Design review of a minibinder against a MarR family regulator

The binder covers a largely helical patch, bordered by a short strand and loops, on a DNA-binding transcriptional regulator of the MarR family. This surface mixes hydrophobic side chains and glycines with charged residues. The binder has 64 residues and three helices.

Target sequence: MTVRWLDAREQRAWRSLMTVQEDLPEFLDRKLRQRSGLSRADYEVLAHLSEAPEGQLRSFELGGLLRWEKSRLSQHLGRMQTRGLVVRSRCATDQRGAVIAISPLGRERIEEAAPEHVADVREVLIDHLSEAELELLIQVGDKVRERVEQLGRGRTDGDETSGEGADRPGDADLGGSRPPRLRG

Starting design: SDDEERRRARLRRLFRSAFRRWYEDEGDDSEDFEEEAEEAFEAILERYGPRAEWLIERLAEFFQ

Every structure and outcome here is computed, and none has been confirmed by experiment. At the start, the binder's first and third helices gather around target Phe60, while its acidic residues reach target Lys70, Arg67 and Arg96. All mutations are in the binder.

The first variant combines Y23H, E36D and W54Y. Tyr23 touches target Phe60 and Arg96 and hydrogen bonds to the latter's backbone, Glu36 pairs with target Arg96 near Asp94, and Trp54 has no steady contact. Predicted binding is weaker, so the starting design stays. The variant cannot be placed reliably on the target, which leaves the cause open.

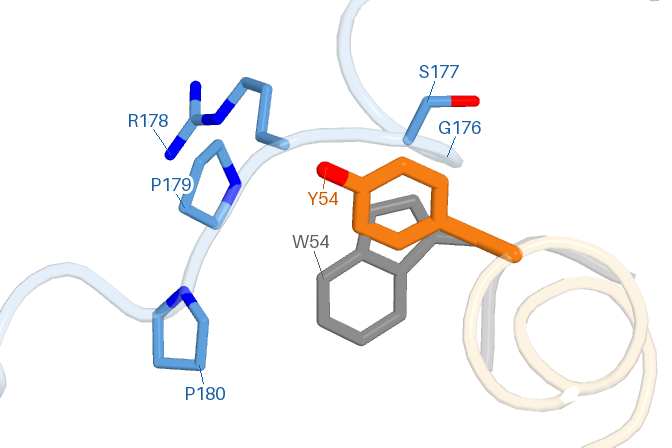
W54Y, overlaid on the earlier pose near target Gly176 to Pro180, with the old side chain gray, the new one orange and target residues blue. The close-ups each come from a single predicted structure, whose polar contacts are dashed; the description keeps to bonds found in a majority of the models.

W22N, W54L and F62Y come next. Trp22 lies against target Ser59, Phe60, Gly63, Glu69, Lys70 and Leu73, Trp54 lacks a regular partner, and Phe62 rests on target Arg67 and Trp68. The set is predicted to diminish binding greatly and is dropped. No dependable pose emerges. Losing the broad ring of Trp22 is a plausible cause, though it is not tested alone.

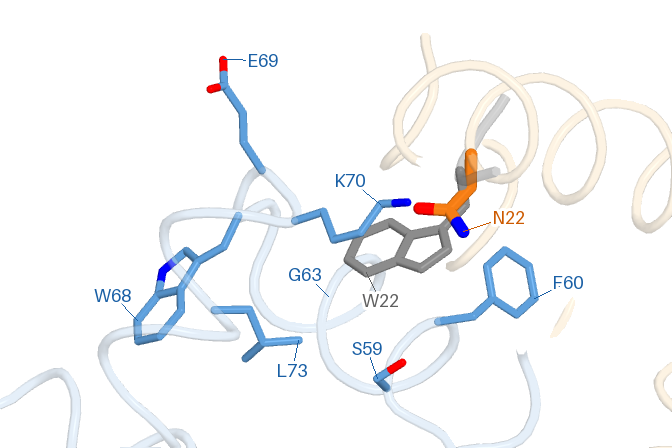
W22N, overlaid on the earlier pose among target Ser59, Phe60, Gly63, Lys70 and Leu73.

F19Y and E61K alter a ring that touches target Phe60 and an acid that pairs with target Arg67. Predicted binding is about the same, and neither is kept. In a shifted pose, Tyr19 still meets Phe60 and hydrogen bonds to target Asp94, while Lys61 pairs with target Glu149. The new polar contacts may offset the lost one.

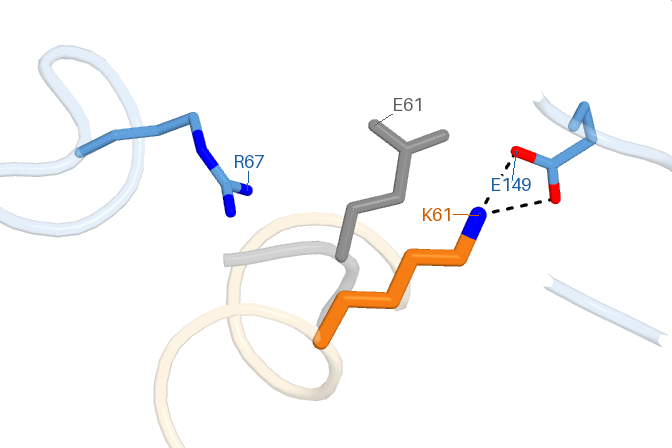
E61K with target Arg67 and Glu149.

Another variant joins Y23H to D32E and F62V. Tyr23 contacts target Phe60 and Arg96, Asp32 has no lasting contact, and Phe62 meets target Arg67 and Trp68. The modelled interaction gets stronger, and all three enter the best design so far. The binder shifts, with His23 touching only Arg96, Glu32 still free, and Val62 against target Gly64 and Arg67, while binder Leu59 leaves Gly64. The smaller valine may let the third helix seat better, but the credit cannot be divided.

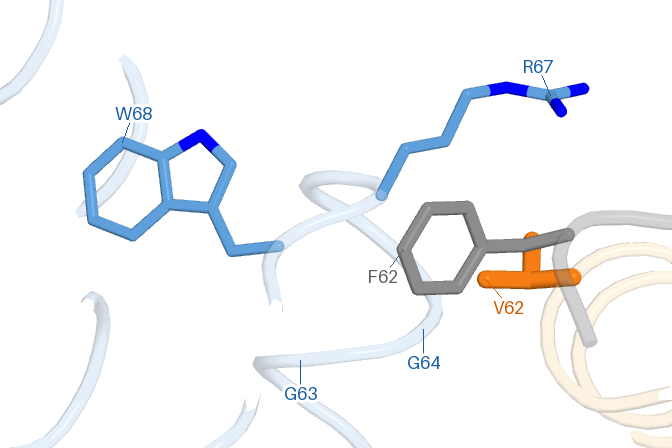
F62V with target Gly63, Gly64, Arg67 and Trp68.

D25W, R58I and E61Q each remove a charge. Asp25 pairs with target Lys70, binder Arg58 hydrogen bonds to the backbone of target Gly64 and Leu65, and binder Glu61 now sits near target Glu149. Together they are expected to reduce affinity sharply and are discarded. The pose moves, leaving Trp25 on target Arg96, Ile58 on target Arg67 and Gln61 without a partner. Binder Glu26 also loses Lys70. The missing salt bridges and hydrogen bonds probably outweigh the new packing.

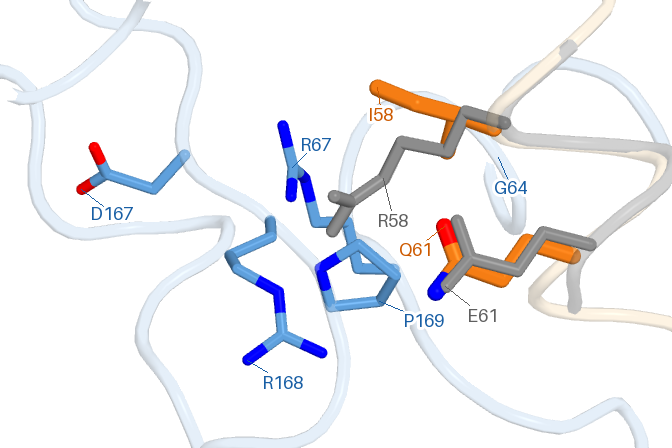
R58I and E61Q near target Gly64, Arg67 and Asp167 to Pro169, with the old binder overlaid on the new pose.

In A43E with E61D, the alanine has no steady contact and the glutamate faces the like charge of target Glu149. The pair is predicted to boost binding, and both are carried forward. Glu43 forms a salt bridge with target Arg58, and Asp61 forms one with target Arg67. Acids appear to suit these basic neighbours, although either mutation could account for the gain.

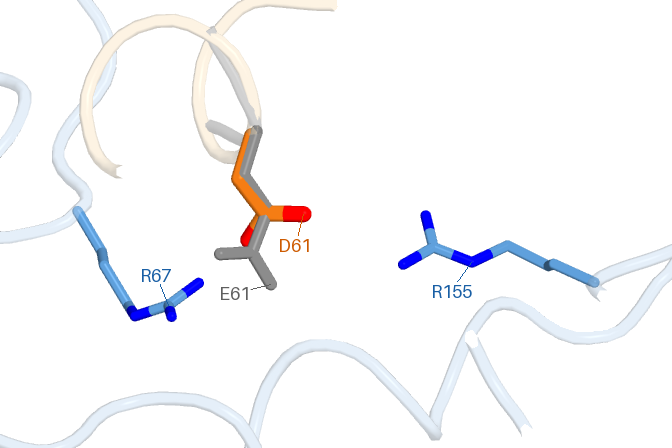
E61D with target Arg67 and Arg155, the old binder overlaid on the new pose.

A18V and V62R enlarge Ala18, which touches target Phe60, and Val62, which touches target Gly64 and Arg67. Predicted binding is much weaker, so both are left behind. Arg62 still reaches Arg67, but Val18 loses contact, and binder Arg47 gives up its hydrogen bonds to the backbone of target Pro53 and Gln56. Crowding near Phe60 or repulsion from Arg67 may have displaced the binder.

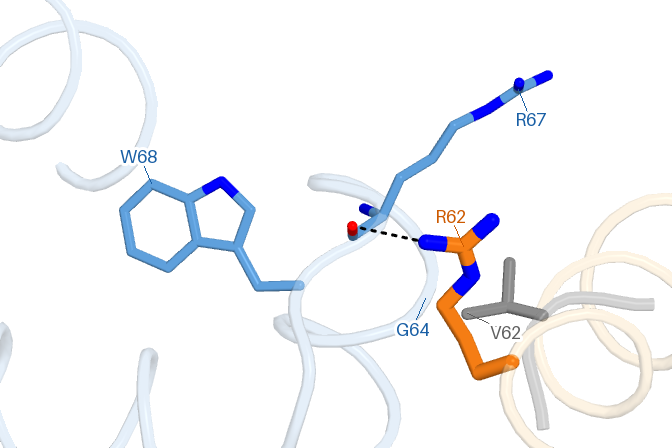
V62R with target Gly64, Arg67 and Trp68.

F19Y and L59Y put tyrosine at two positions that contact target Phe60. The modelled interaction gets far weaker, and the pair is rejected. Both tyrosines touch Phe60, and Tyr59 also reaches target Glu61 and Gly64. However, the pose changes, binder Arg47 loses its backbone partners, and binder Trp54 comes off target Leu65. Since F19Y was tolerated alongside E61K, bulk at position 59 is the likelier cause.

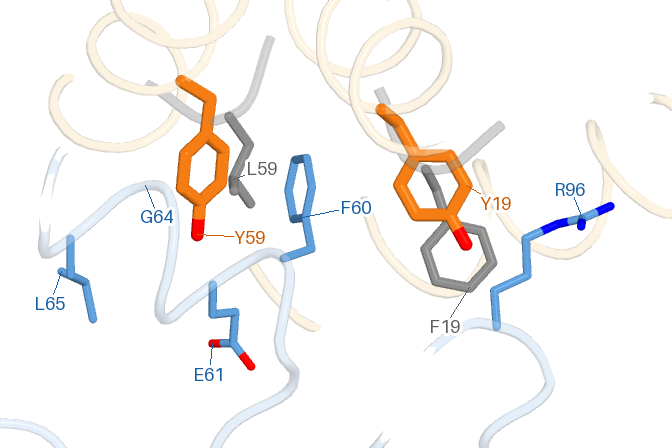
L59Y and F19Y with target Phe60, Glu61, Gly64, Leu65 and Arg96.

E32A trims a second-helix glutamate that has no regular target partner. Expected affinity is essentially unchanged, and Glu32 stays. Alanine makes no steady contact either, suggesting that this position matters little to the interface.

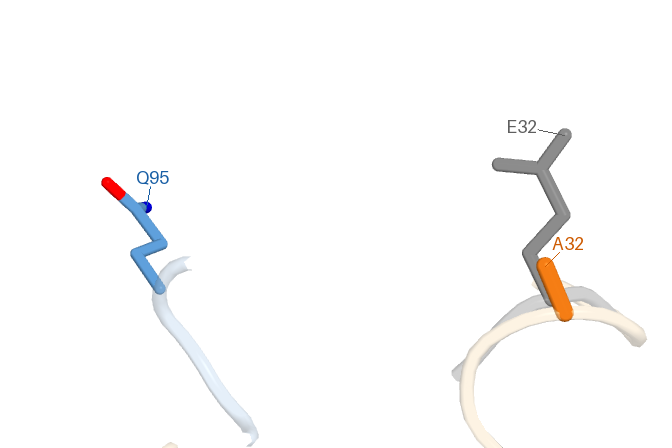
E32A with target Gln95.

Y48F removes the hydroxyl from a second-helix tyrosine that touches target Pro53 and Leu174 and hydrogen bonds to target Glu61. This mutation is expected to enhance affinity and joins the best design so far. Phe48 lies against target Pro53 and Leu57, and binder Leu59 gains contact with target Glu61. A plain ring probably fits this nonpolar spot better. Binder Asp61 loses its salt bridge to target Arg67, so that pairing seems dispensable.

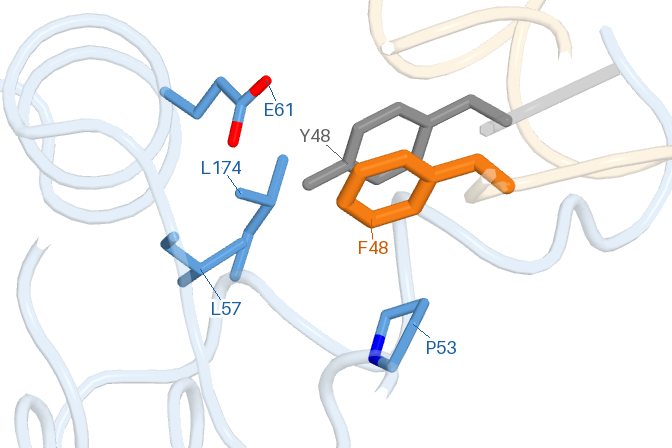
Y48F with target Pro53, Leu57, Glu61 and Leu174.

W54Y, now alone, replaces the third-helix tryptophan resting on target Leu65. It is predicted to diminish binding, so Trp54 remains. Tyr54 only grazes target Asp173 and Leu174, which suggests that the larger ring is needed to reach Leu65.

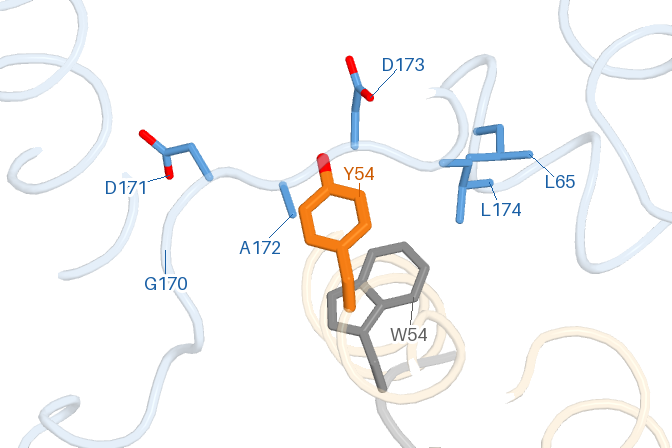
W54Y with target Leu65 and Gly170 to Leu174.

E57R reverses the charge of a third-helix residue with no lasting target contact. The modelled interaction holds about level, and the mutation is not adopted. Binder Phe48 picks up target Leu174, but Arg57 finds no partner, which likely explains the indifference to its charge.

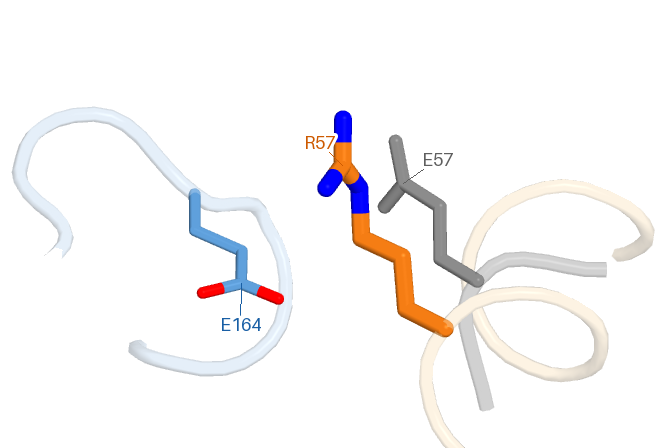
E57R with target Glu164.

F15G, R58H and F63M come together. Phe15 touches target Phe60, binder Arg58 bonds to the backbone of target Gly64 and Leu65, and Phe63 covers target Phe60, Gly63 and Gly64. Predicted binding is far weaker, and none is retained. Gly15 makes no steady contact, His58 touches Leu65 without the hydrogen bonds, and Met63 keeps only Phe60. Any of these losses could contribute, and new contacts from binder Phe19 and Leu59 apparently do not make up for them.

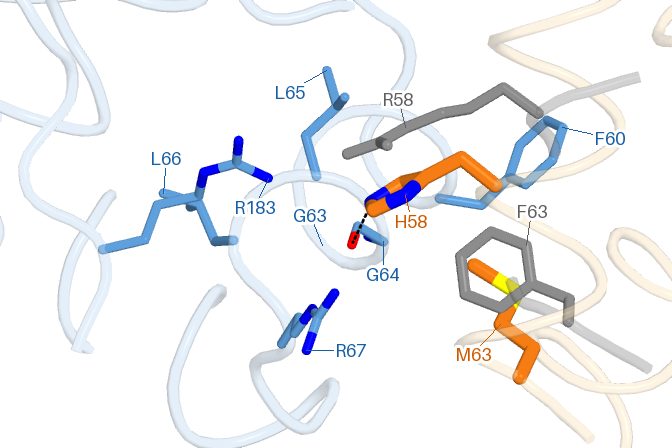
R58H and F63M with target Phe60 and Gly63 to Arg67.

F33M and E36D change second-helix residues that lie against target Arg96, with Glu36 also forming a salt bridge to it. Little change in affinity is expected, and the best design so far stands. Both replacements still touch Arg96, now joined by binder Phe19, and Asp36 keeps the bridge while approaching the like charge of target Asp94. The preserved contacts probably explain the tolerance.

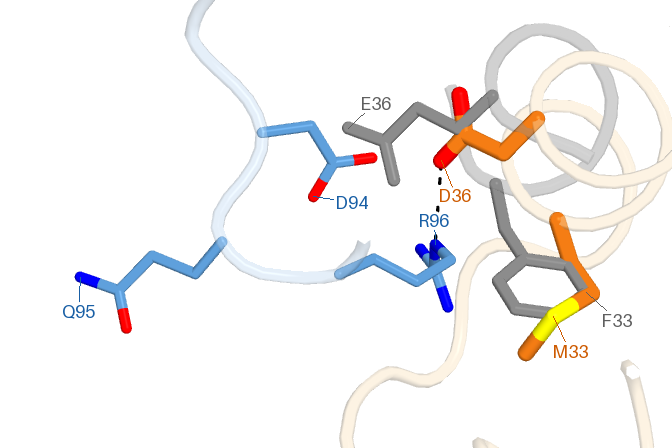
E36D and F33M with target Asp94, Gln95 and Arg96.

E36D is then paired with E57R, changing the acid that meets target Arg96 and the unpartnered Glu57. Predicted binding is much the same, and neither is taken up. Asp36 again pairs with Arg96 near target Asp94, and Arg57 remains free. Either length of acid appears to serve at position 36.

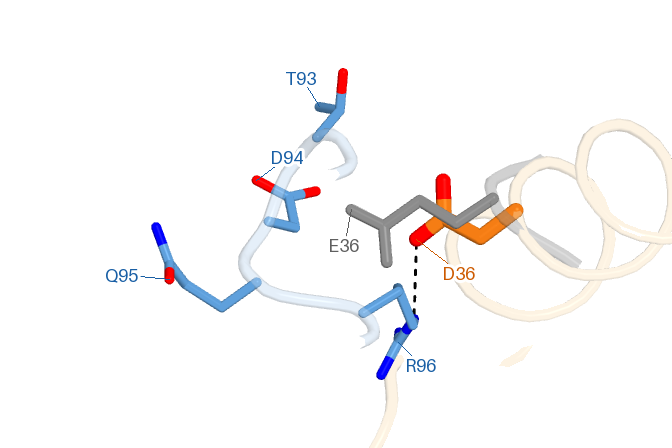
E36D with target Thr93, Asp94, Gln95 and Arg96.

The best design overall is the Y48F variant, which also carries Y23H, D32E, A43E, E61D and F62V. Its predicted binding is far stronger than that of the starting design, and its interface is modelled with confidence.

Final design: SDDEERRRARLRRLFRSAFRRWHEDEGDDSEEFEEEAEEAFEEILERFGPRAEWLIERLADVFQ

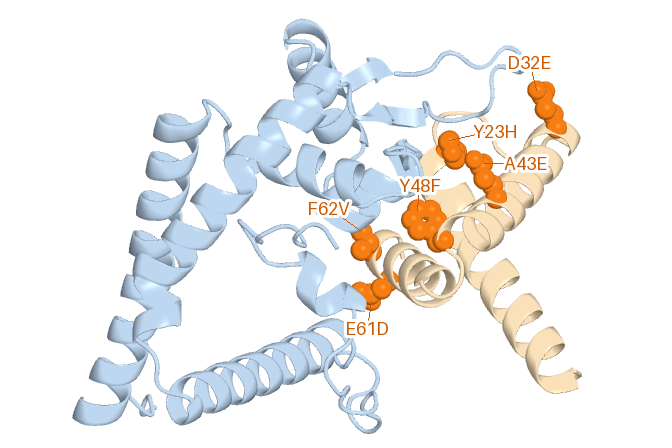
The whole final complex, with the target pale blue, the binder pale orange and side chains that differ from the start as orange spheres.

The predictions favor a closely fitted hydrophobic surround for target Phe60, supplied by binder Phe15, Ala18, Phe19, Trp22, Leu59 and Phe63. Beside it, they favor phenylalanine at position 48 against target Pro53 and Leu57, and tryptophan at 54 against target Leu65. Those two preferences rest on single mutations, whereas the others, including a compact valine at 62, are inferred from combined changes and contacts.

Around this core, the favored design sets acids against target bases, with Asp25 and Glu26 at target Lys70, Glu26 and Glu36 at target Arg96, and Glu43 at target Arg58. Binder Arg47 and Arg58 supply hydrogen bonds to the target backbone. Positions 32 and 57 appear permissive, as do 33 and 36 toward similar side chains. The predictions argue against shrinking the aromatics at 15, 22, 54 and 63, adding bulk at 18 or 59, placing arginine at 62, or giving up the polar contacts at 25 and 58.